Interviewer: The target is the small subunit of assimilatory nitrite reductase [NAD(P)H] from Planctomycetota, or possibly one domain of it: MAEFVTVAKVGDIPPGQGQAFNVSGRMAAVFHNADGTYQAIDDFCPHMGASLAGGYVEDGVVMCPWHAWGFQLCDGAWIDNPKVKVDCFDVRVEGDQIQVRVNAKEE

The starting design is a 94-residue minibinder: RKRRIKISKLADEKLKEEYLEAMEKKEPARPVEKLEPKMYAVVFKLEEGEYLIVITKRVKGEKFVYMEEVEAEDEEEVRKEIEEGAKELKKAAQ

Modelled complex:
């Protein structure tokens, strides 16, 4: 069973930006939304493996910094072909800690 | 060498193929640049002094792509070509 892992403190990720963290062996891109919420997705762009955490975020979509492929933060879907998705992860704030839990892939 | 390609939602198979082939390049010559809302520039170095400029713009769910191979001696020339391509793409996208 996967456990929540503290990745950062509130304030460490500026609003509108994301950062990548190793969580239980998976790289998670954690984004701080303008409305104060957090969302986390697999950091690995399925196209060529670029890190999504450093991408521009616009209207809930992160743009891959290598080729500008856009993925919805809410469900991980590639906006040009929603059949291609990156995994989404659980995020919570507990006290001043931002915590992430990655799910195990199904067999 | 200058090629201008429009791809609406990647539906034109001929233009889509050229765009996807260009995107097979792994790492761009510079970080992806946001030019305007929903408008991004990707630049690849092909050879010394030769660059592939790819600009995308999304308008009401449609994706438009401008692609141009250019000769440029410095970053100022590359920037000028990006600005000209962006103007062309905005004009083509309405």
């Amino acid at each position: 069973m996967a456990e929540f892992v503290t990745v950062a403190k509130v304030g460490d990720i500026p609003p509108g930006q994301g950062q990548a963290f190793n969580v239980s062996g998976r790289m998670a891109a954690v984004f701080h939304n303008a409305d104060g919420t957090y969302q986390a997705i697999d950091d690995f762009c399925p196209h060529m493996g670029a890190s999504l955490a450093g991408g521009y975020v616009e209207d809930g979509v992160v743009m891959c910094p290598w080729h500008a492929w856009g993925f919805q933060l809410c469900d991980g879907a590639w906006i040009d072909n929603p059949k291609v998705k990156v995994d989404c992860f659980d995020v919570r704030v507990e006290g001043d800690q931002i915590q992430v839990r990655v799910n195990a892939k199904e067999e | 060498r200058k090629r201008r390609i429009k791809i609406s939602k990647l539906a034109d198979e001929k233009l889509k193929e050229e765009y996807l082939e260009a995107m097979e390049k792994k790492e761009p010559a510079r970080p992806v640049e946001k030019l305007e809302p929903k408008m991004y520039a990707v630049v690849f170095k092909l050879e010394e002094g030769e660059y592939l400029i790819v600009i995308t713009k999304r308008v009401k769910g449609e994706k438009f792509v401008y692609m141009e191979e250019v000769e440029a001696e410095d970053e100022e020339e590359v920037r000028k070509e990006i600005e000209e391509g962006a103007k062309e793409l905005k004009k083509a996208a309405q």

Where do they meet?

Designer: Mostly on the target's loops, around H47, Y56 to D59, P65 to H67, I79 and D80, with M63 and A68 on nearby strands. Every structure and outcome here is computed, not measured.

Interviewer: The binder's M23 packs on the target's H67 and hydrogen-bonds to H47 through its backbone, while its E33 grazes Y56. Does M to W at position 23, with E to A at position 33, compromise recognition?

Designer: Yes, predicted recognition is badly compromised. No reliable pose emerges, so neither substitution can be singled out.

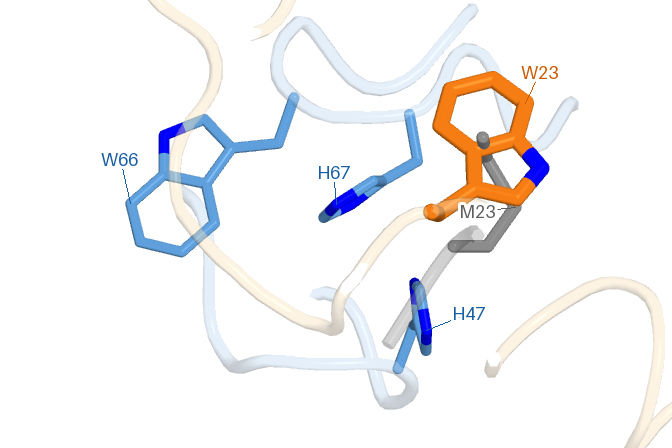
M to W at position 23, with the old side chain gray, the new one orange, and target H47, W66 and H67 blue. Each close-up shows one of several predicted models, with close polar atoms joined by dashes; the discussion ignores those that don't recur across predictions.

Interviewer: Consider Y to M at position 40. This binder strand residue rests on the target's Y56, M63 and A68 and hydrogen-bonds to E58. Does the substitution raise, lower or preserve binding?

Designer: It lowers predicted binding sharply. Methionine keeps only target M63 and A68, which suggests that tyrosine's ring and hydroxyl matter.

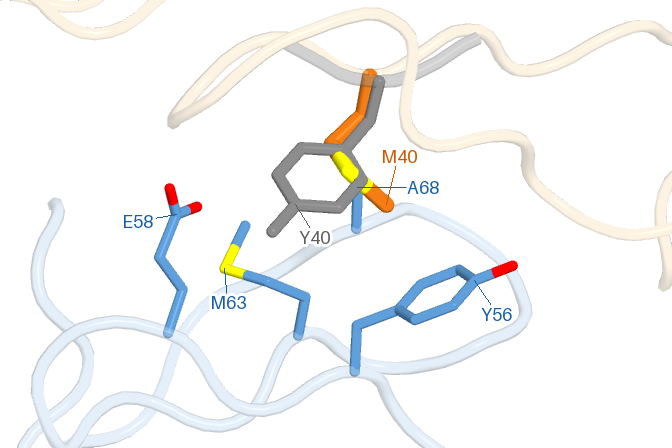
Y to M at position 40, near target Y56, E58, M63 and A68.

Interviewer: The binder's E27 lies against the target's W66, and its K34 packs on Y56 and salt-bridges E58. Does the mutant with E to I at position 27 and K to V at position 34 lose affinity?

Designer: Yes, predicted affinity falls. Isoleucine only brushes target M48, and valine keeps Y56 without the salt bridge. Either loss could contribute.

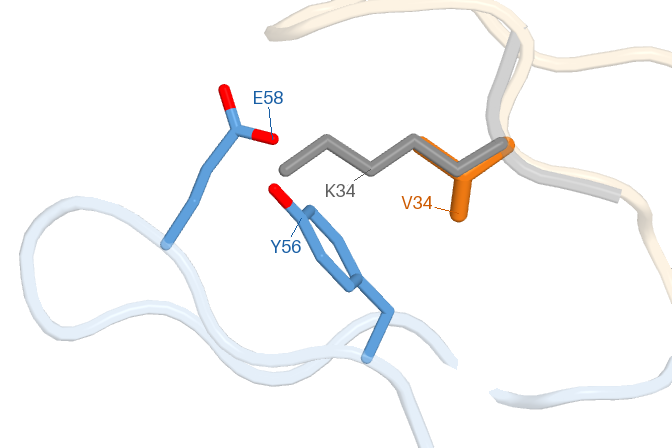
K to V at position 34, near target Y56 and E58.

Interviewer: Should I expect E to D at position 33, where the binder just grazes the target's Y56, to leave binding intact or change it?

Designer: Expect it roughly intact. Aspartate keeps the charge and the glancing contact, though binder K25 loses a backbone hydrogen bond to target H67. The starting design remains the best design so far.

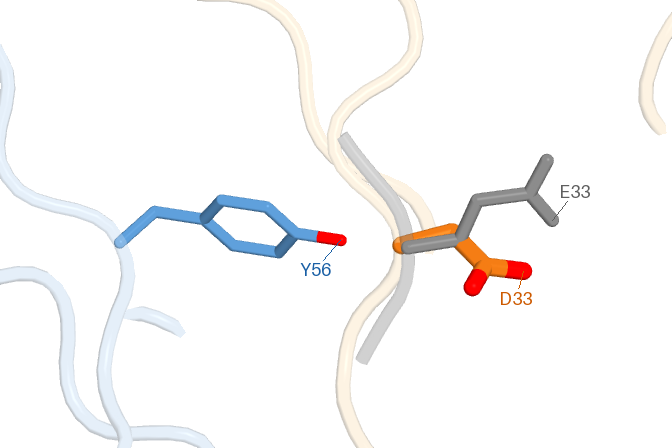
E to D at position 33, near target Y56.

Interviewer: In the binder's loops, V32 sits on the target's P65 and W66, and P37 skims E58. Does V to W at position 32, with P to N at position 37, compromise recognition?

Designer: Yes, severely, in a prediction that finds no convincing pose. Tryptophan may be too bulky, or losing proline may loosen the loop.

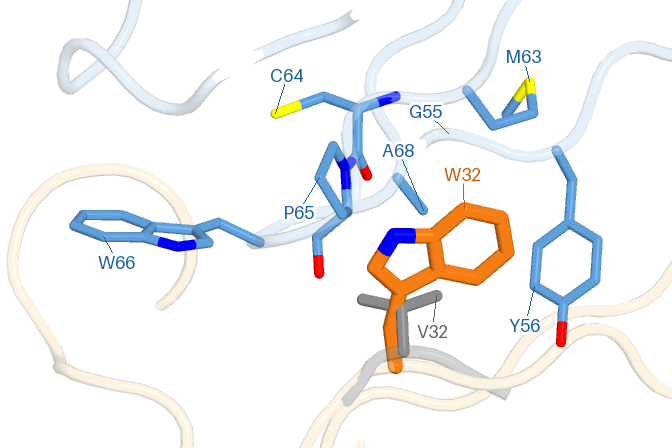
V to W at position 32, overlaid on the earlier pose near target P65 and W66.

Interviewer: Consider M to A at position 23 with F to P at position 44. Both old side chains lean on the target's H67. Does binding rise, fall or hold?

Designer: Predicted binding falls steeply, and the pose is uncertain. Both substitutions strip away packing surface, and proline may also distort the binder's strand.

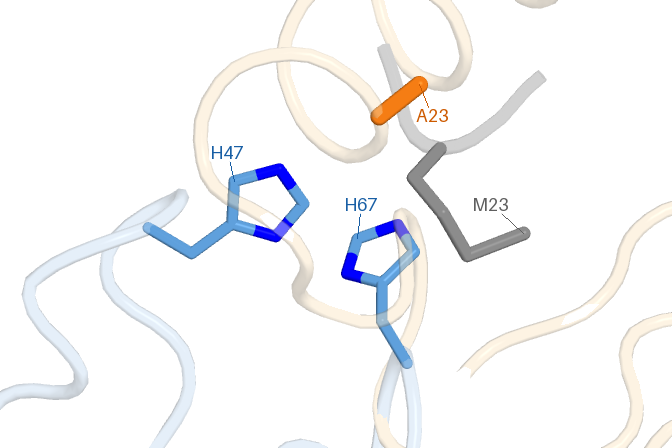
M to A at position 23, overlaid on the earlier pose near target H47 and H67.

Interviewer: Does K to F at position 34, replacing the lysine that meets the target's Y56 and E58, cost affinity?

Designer: Yes, a great deal of predicted affinity. Phenylalanine packs on target Y56 but, like valine, cannot pair with E58, so the positive charge probably matters.

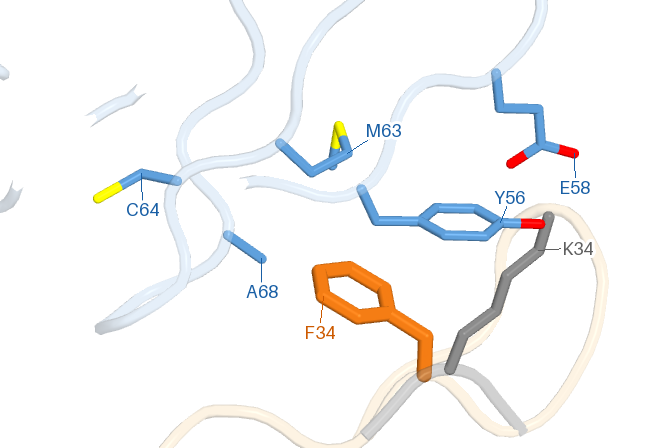
K to F at position 34, near target Y56 and E58.

Interviewer: The binder's F44 rests on the target's H67, and its K63 packs and pairs with D80. Should I expect F to Y at position 44, with K to R at position 63, to change binding?

Designer: Expect a large change for the worse. Both substitutions look conservative, yet there is no dependable pose, and so no contacts to explain it.

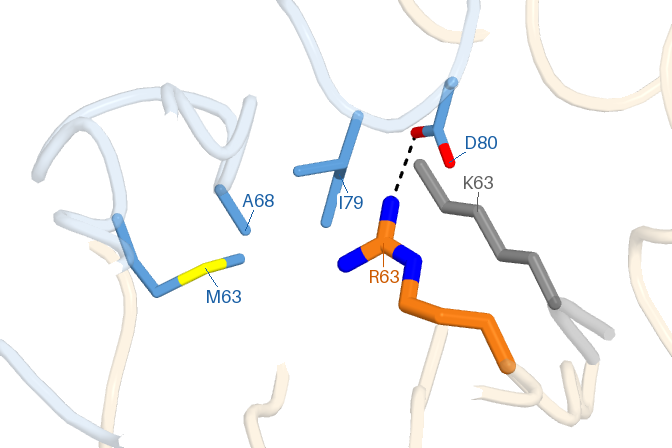
K to R at position 63, near target I79 and D80.

Interviewer: The backbone of binder K26 hydrogen-bonds to the target's H67, and binder E33 grazes Y56. Does K to P at position 26, with E to L at position 33, compromise recognition?

Designer: No, predicted recognition improves, and this becomes the best design so far. Both contacts persist and binder Y40 slips off target A68, which doesn't explain the gain. Proline may stiffen the loop, or leucine may suit the strand.

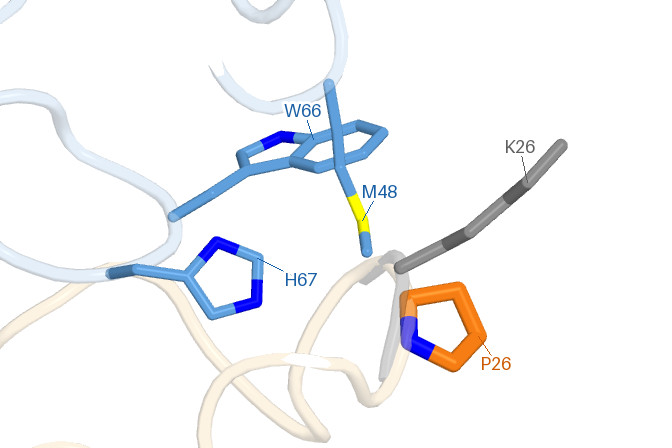
K to P at position 26, near target M48, W66 and H67.

Interviewer: Consider adding V to M at position 42, where the binder's strand touches the target's H67. Does it raise, lower or preserve binding?

Designer: It raises predicted binding. Methionine reaches target A68 as well as H67, probably filling space that valine leaves, although binder P26 loses its backbone hydrogen bond. The best design so far now carries P26, L33 and M42.

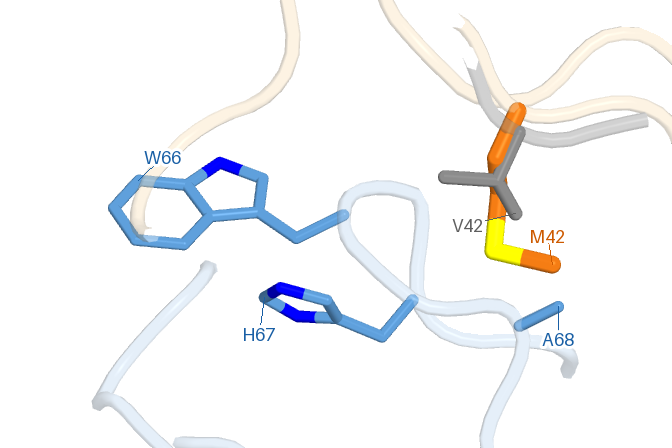
V to M at position 42, near target W66, H67 and A68.

Interviewer: The binder's P37 skims the target's E58, and its K63 pairs with D80. Does the mutant with P to S at position 37 and K to R at position 63 lose affinity?

Designer: Yes, predicted affinity drops sharply. Arginine keeps the salt bridge and serine hydrogen-bonds to target E58, but binder Y40 loses its own bond to E58. That may be a poor trade.

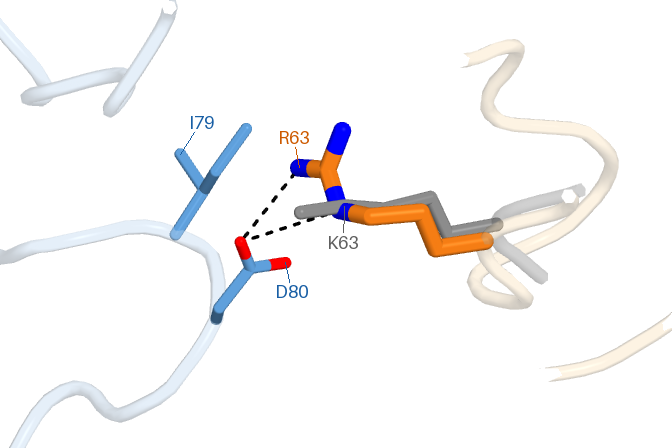
K to R at position 63, near target I79 and D80.

Interviewer: The backbone of binder K25 bonds to the target's H67, while binder Y40 meets Y56, M63 and E58. Should I expect K to R at position 25, with Y to W at position 40, to leave binding intact?

Designer: No, expect it to worsen. Arginine keeps the backbone bond. Tryptophan adds packing on target A68, but binder M42 loses that contact, and the hydrogen bond to E58 goes, which may be the main cost.

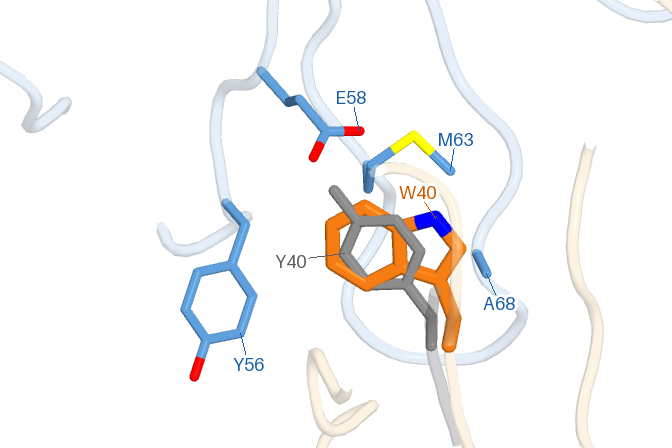
Y to W at position 40, near target Y56, E58, M63 and A68.

Interviewer: The binder's V32 now packs along the target's P65 to A68 and bonds to P65, backbone to backbone. Does V to Y at position 32 compromise recognition?

Designer: Yes, predicted recognition suffers. Tyrosine hydrogen-bonds to the target backbone at Y56 and M63, but gives up W66, H67 and the bond to P65. A compact side chain seems to fit this loop better.

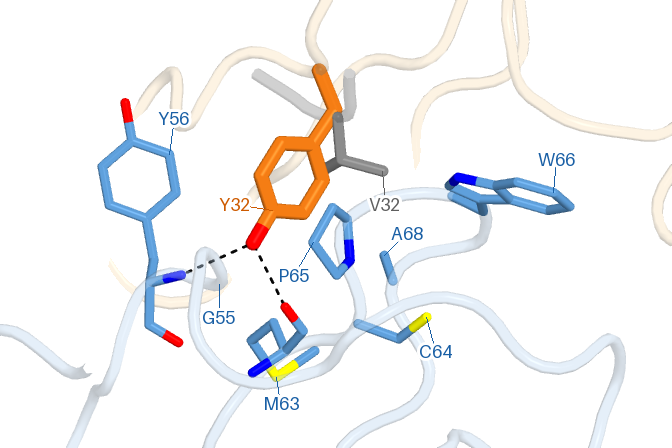
V to Y at position 32, near target Y56, M63, P65 and W66.

Interviewer: Consider P to L at position 31 with R to H at position 58. The proline brushes the target's P65, and the arginine packs on I79 and pairs with D80. What happens to binding?

Designer: Predicted binding falls a long way. Neither new residue holds a steady contact, and the binder shifts, with its Y19 meeting target D80 and its M23 leaving H47 and H67. Losing the salt bridge may help unseat it.

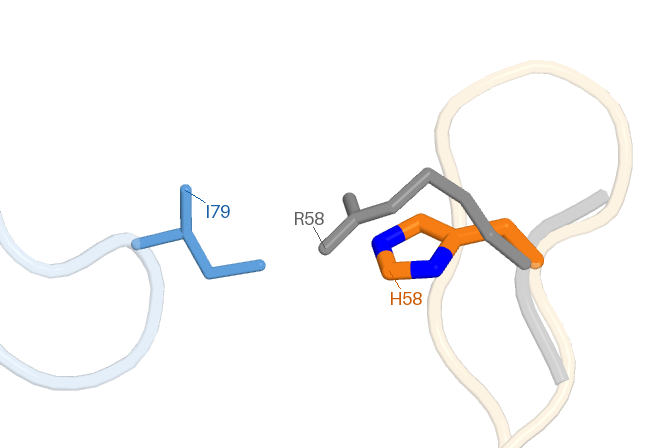
R to H at position 58, with the old binder overlaid on the new pose near target I79.

Interviewer: The binder's E27 rests on the target's W66, and its Y40 on Y56, M63 and E58. Does the mutant with E to I at position 27 and Y to H at position 40 lose affinity?

Designer: Yes, the predicted loss is large. Isoleucine still meets target W66, while histidine touches only A68, which binder M42 loses. That points toward position 40, without isolating it.

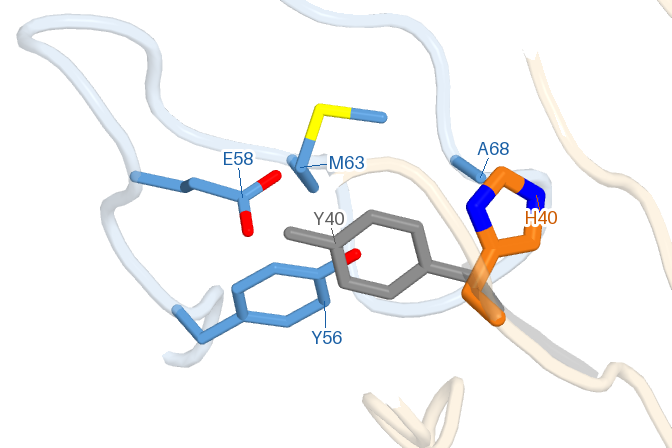
Y to H at position 40, near target Y56, E58, M63 and A68.

Interviewer: The binder's E24 grazes the target's M48, and its M42 covers H67 and A68. Should I expect E to D at position 24, with M to N at position 42, to change binding?

Designer: Expect it to get much worse. Aspartate still grazes target M48. Asparagine keeps H67 and bonds to the W66 backbone but misses A68, and binder V32 loses W66 and A68. This patch probably prefers nonpolar packing.

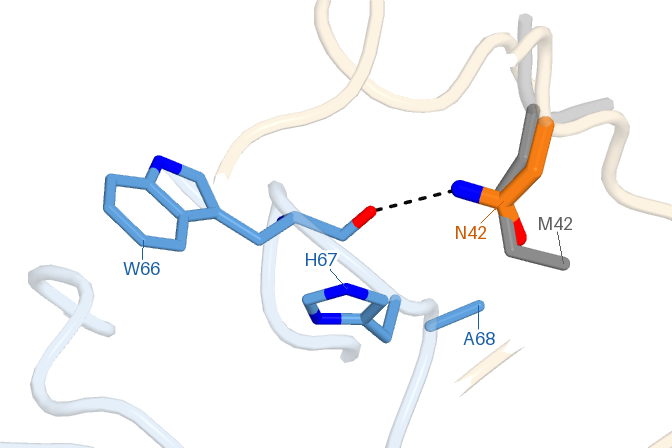
M to N at position 42, near target W66, H67 and A68.

Interviewer: The binder's P28 lies on the target's W66, and its F44 on H67. Does P to S at position 28, with F to I at position 44, compromise recognition?

Designer: Yes, heavily, according to the prediction. Neither replacement stays in contact, and binder E27 also leaves target W66. Ring-against-ring packing may matter at both spots.

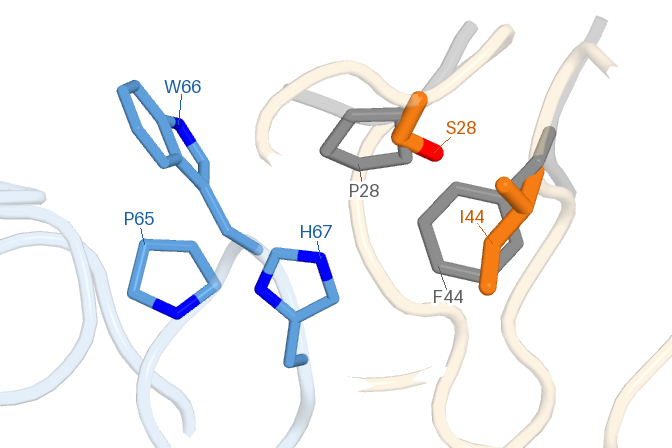
P to S at position 28 and F to I at position 44, near target P65, W66 and H67.

Interviewer: Consider E to Q at position 27, against the target's W66, with Y to R at position 40, against Y56, M63 and E58. Does binding rise, fall or hold?

Designer: Predicted binding plunges, with no trustworthy pose. Arginine could in principle pair with target E58, but may be a poor substitute for tyrosine's ring.

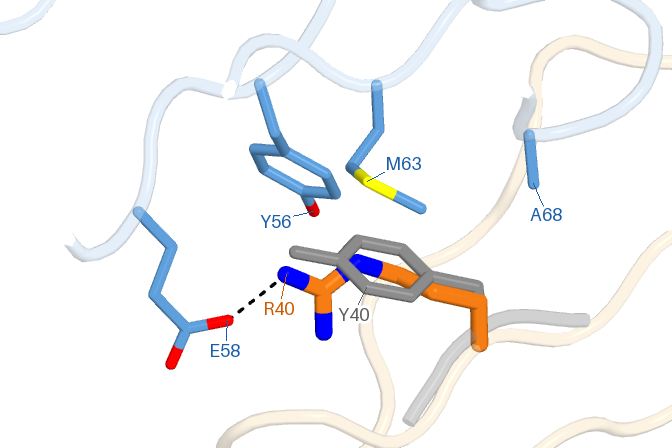
Y to R at position 40, near target Y56, E58, M63 and A68.

Interviewer: Does F to V at position 44 alone, replacing the ring against the target's H67, cost affinity?

Designer: Yes, predicted affinity is far lower. Valine makes no lasting contact, and binder M42 loses target A68. Phenylalanine's reach and flat face seem important.

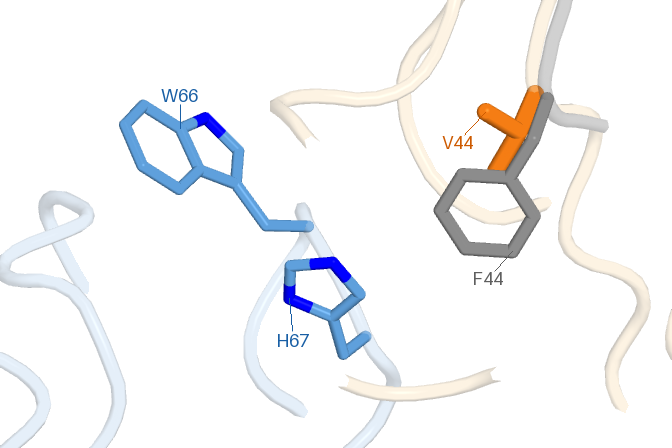
F to V at position 44, near target W66 and H67.

Interviewer: Which design is best overall?

Designer: The one with K to P at position 26, E to L at position 33 and V to M at position 42. It has a confident modelled interface and is predicted to bind far better than the start: RKRRIKISKLADEKLKEEYLEAMEKPEPARPVLKLEPKMYAMVFKLEEGEYLIVITKRVKGEKFVYMEEVEAEDEEEVRKEIEEGAKELKKAAQ

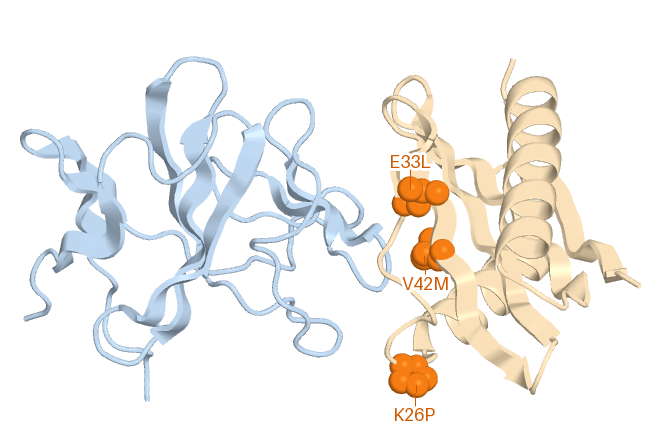
The final complex, with the target pale blue, the binder pale orange and the changed side chains as orange spheres.

Interviewer: So what does this target want from a binder?

Designer: The predictions favor close, largely nonpolar packing on the target's P65 to A68: a compact valine at binder position 32, methionine at 42 and phenylalanine at 44. Binder M23 and P28 also pack there, and P26 and L33 help as a pair. Around the target's Y56 and E58, the favored binder residues are tyrosine at 40, for its ring and hydroxyl, and lysine at 34, for its charge. Binder K38 pairs with target D59, and R58 and K63 with D80, though none is changed alone.

The predictions argue against bulky aromatics at binder position 32, small side chains at 44, nonpolar ones at 34 and, less certainly, polar ones at 42. They also discourage any substitution that costs Y40 its hydrogen bond to the target's E58, even when new contacts appear elsewhere.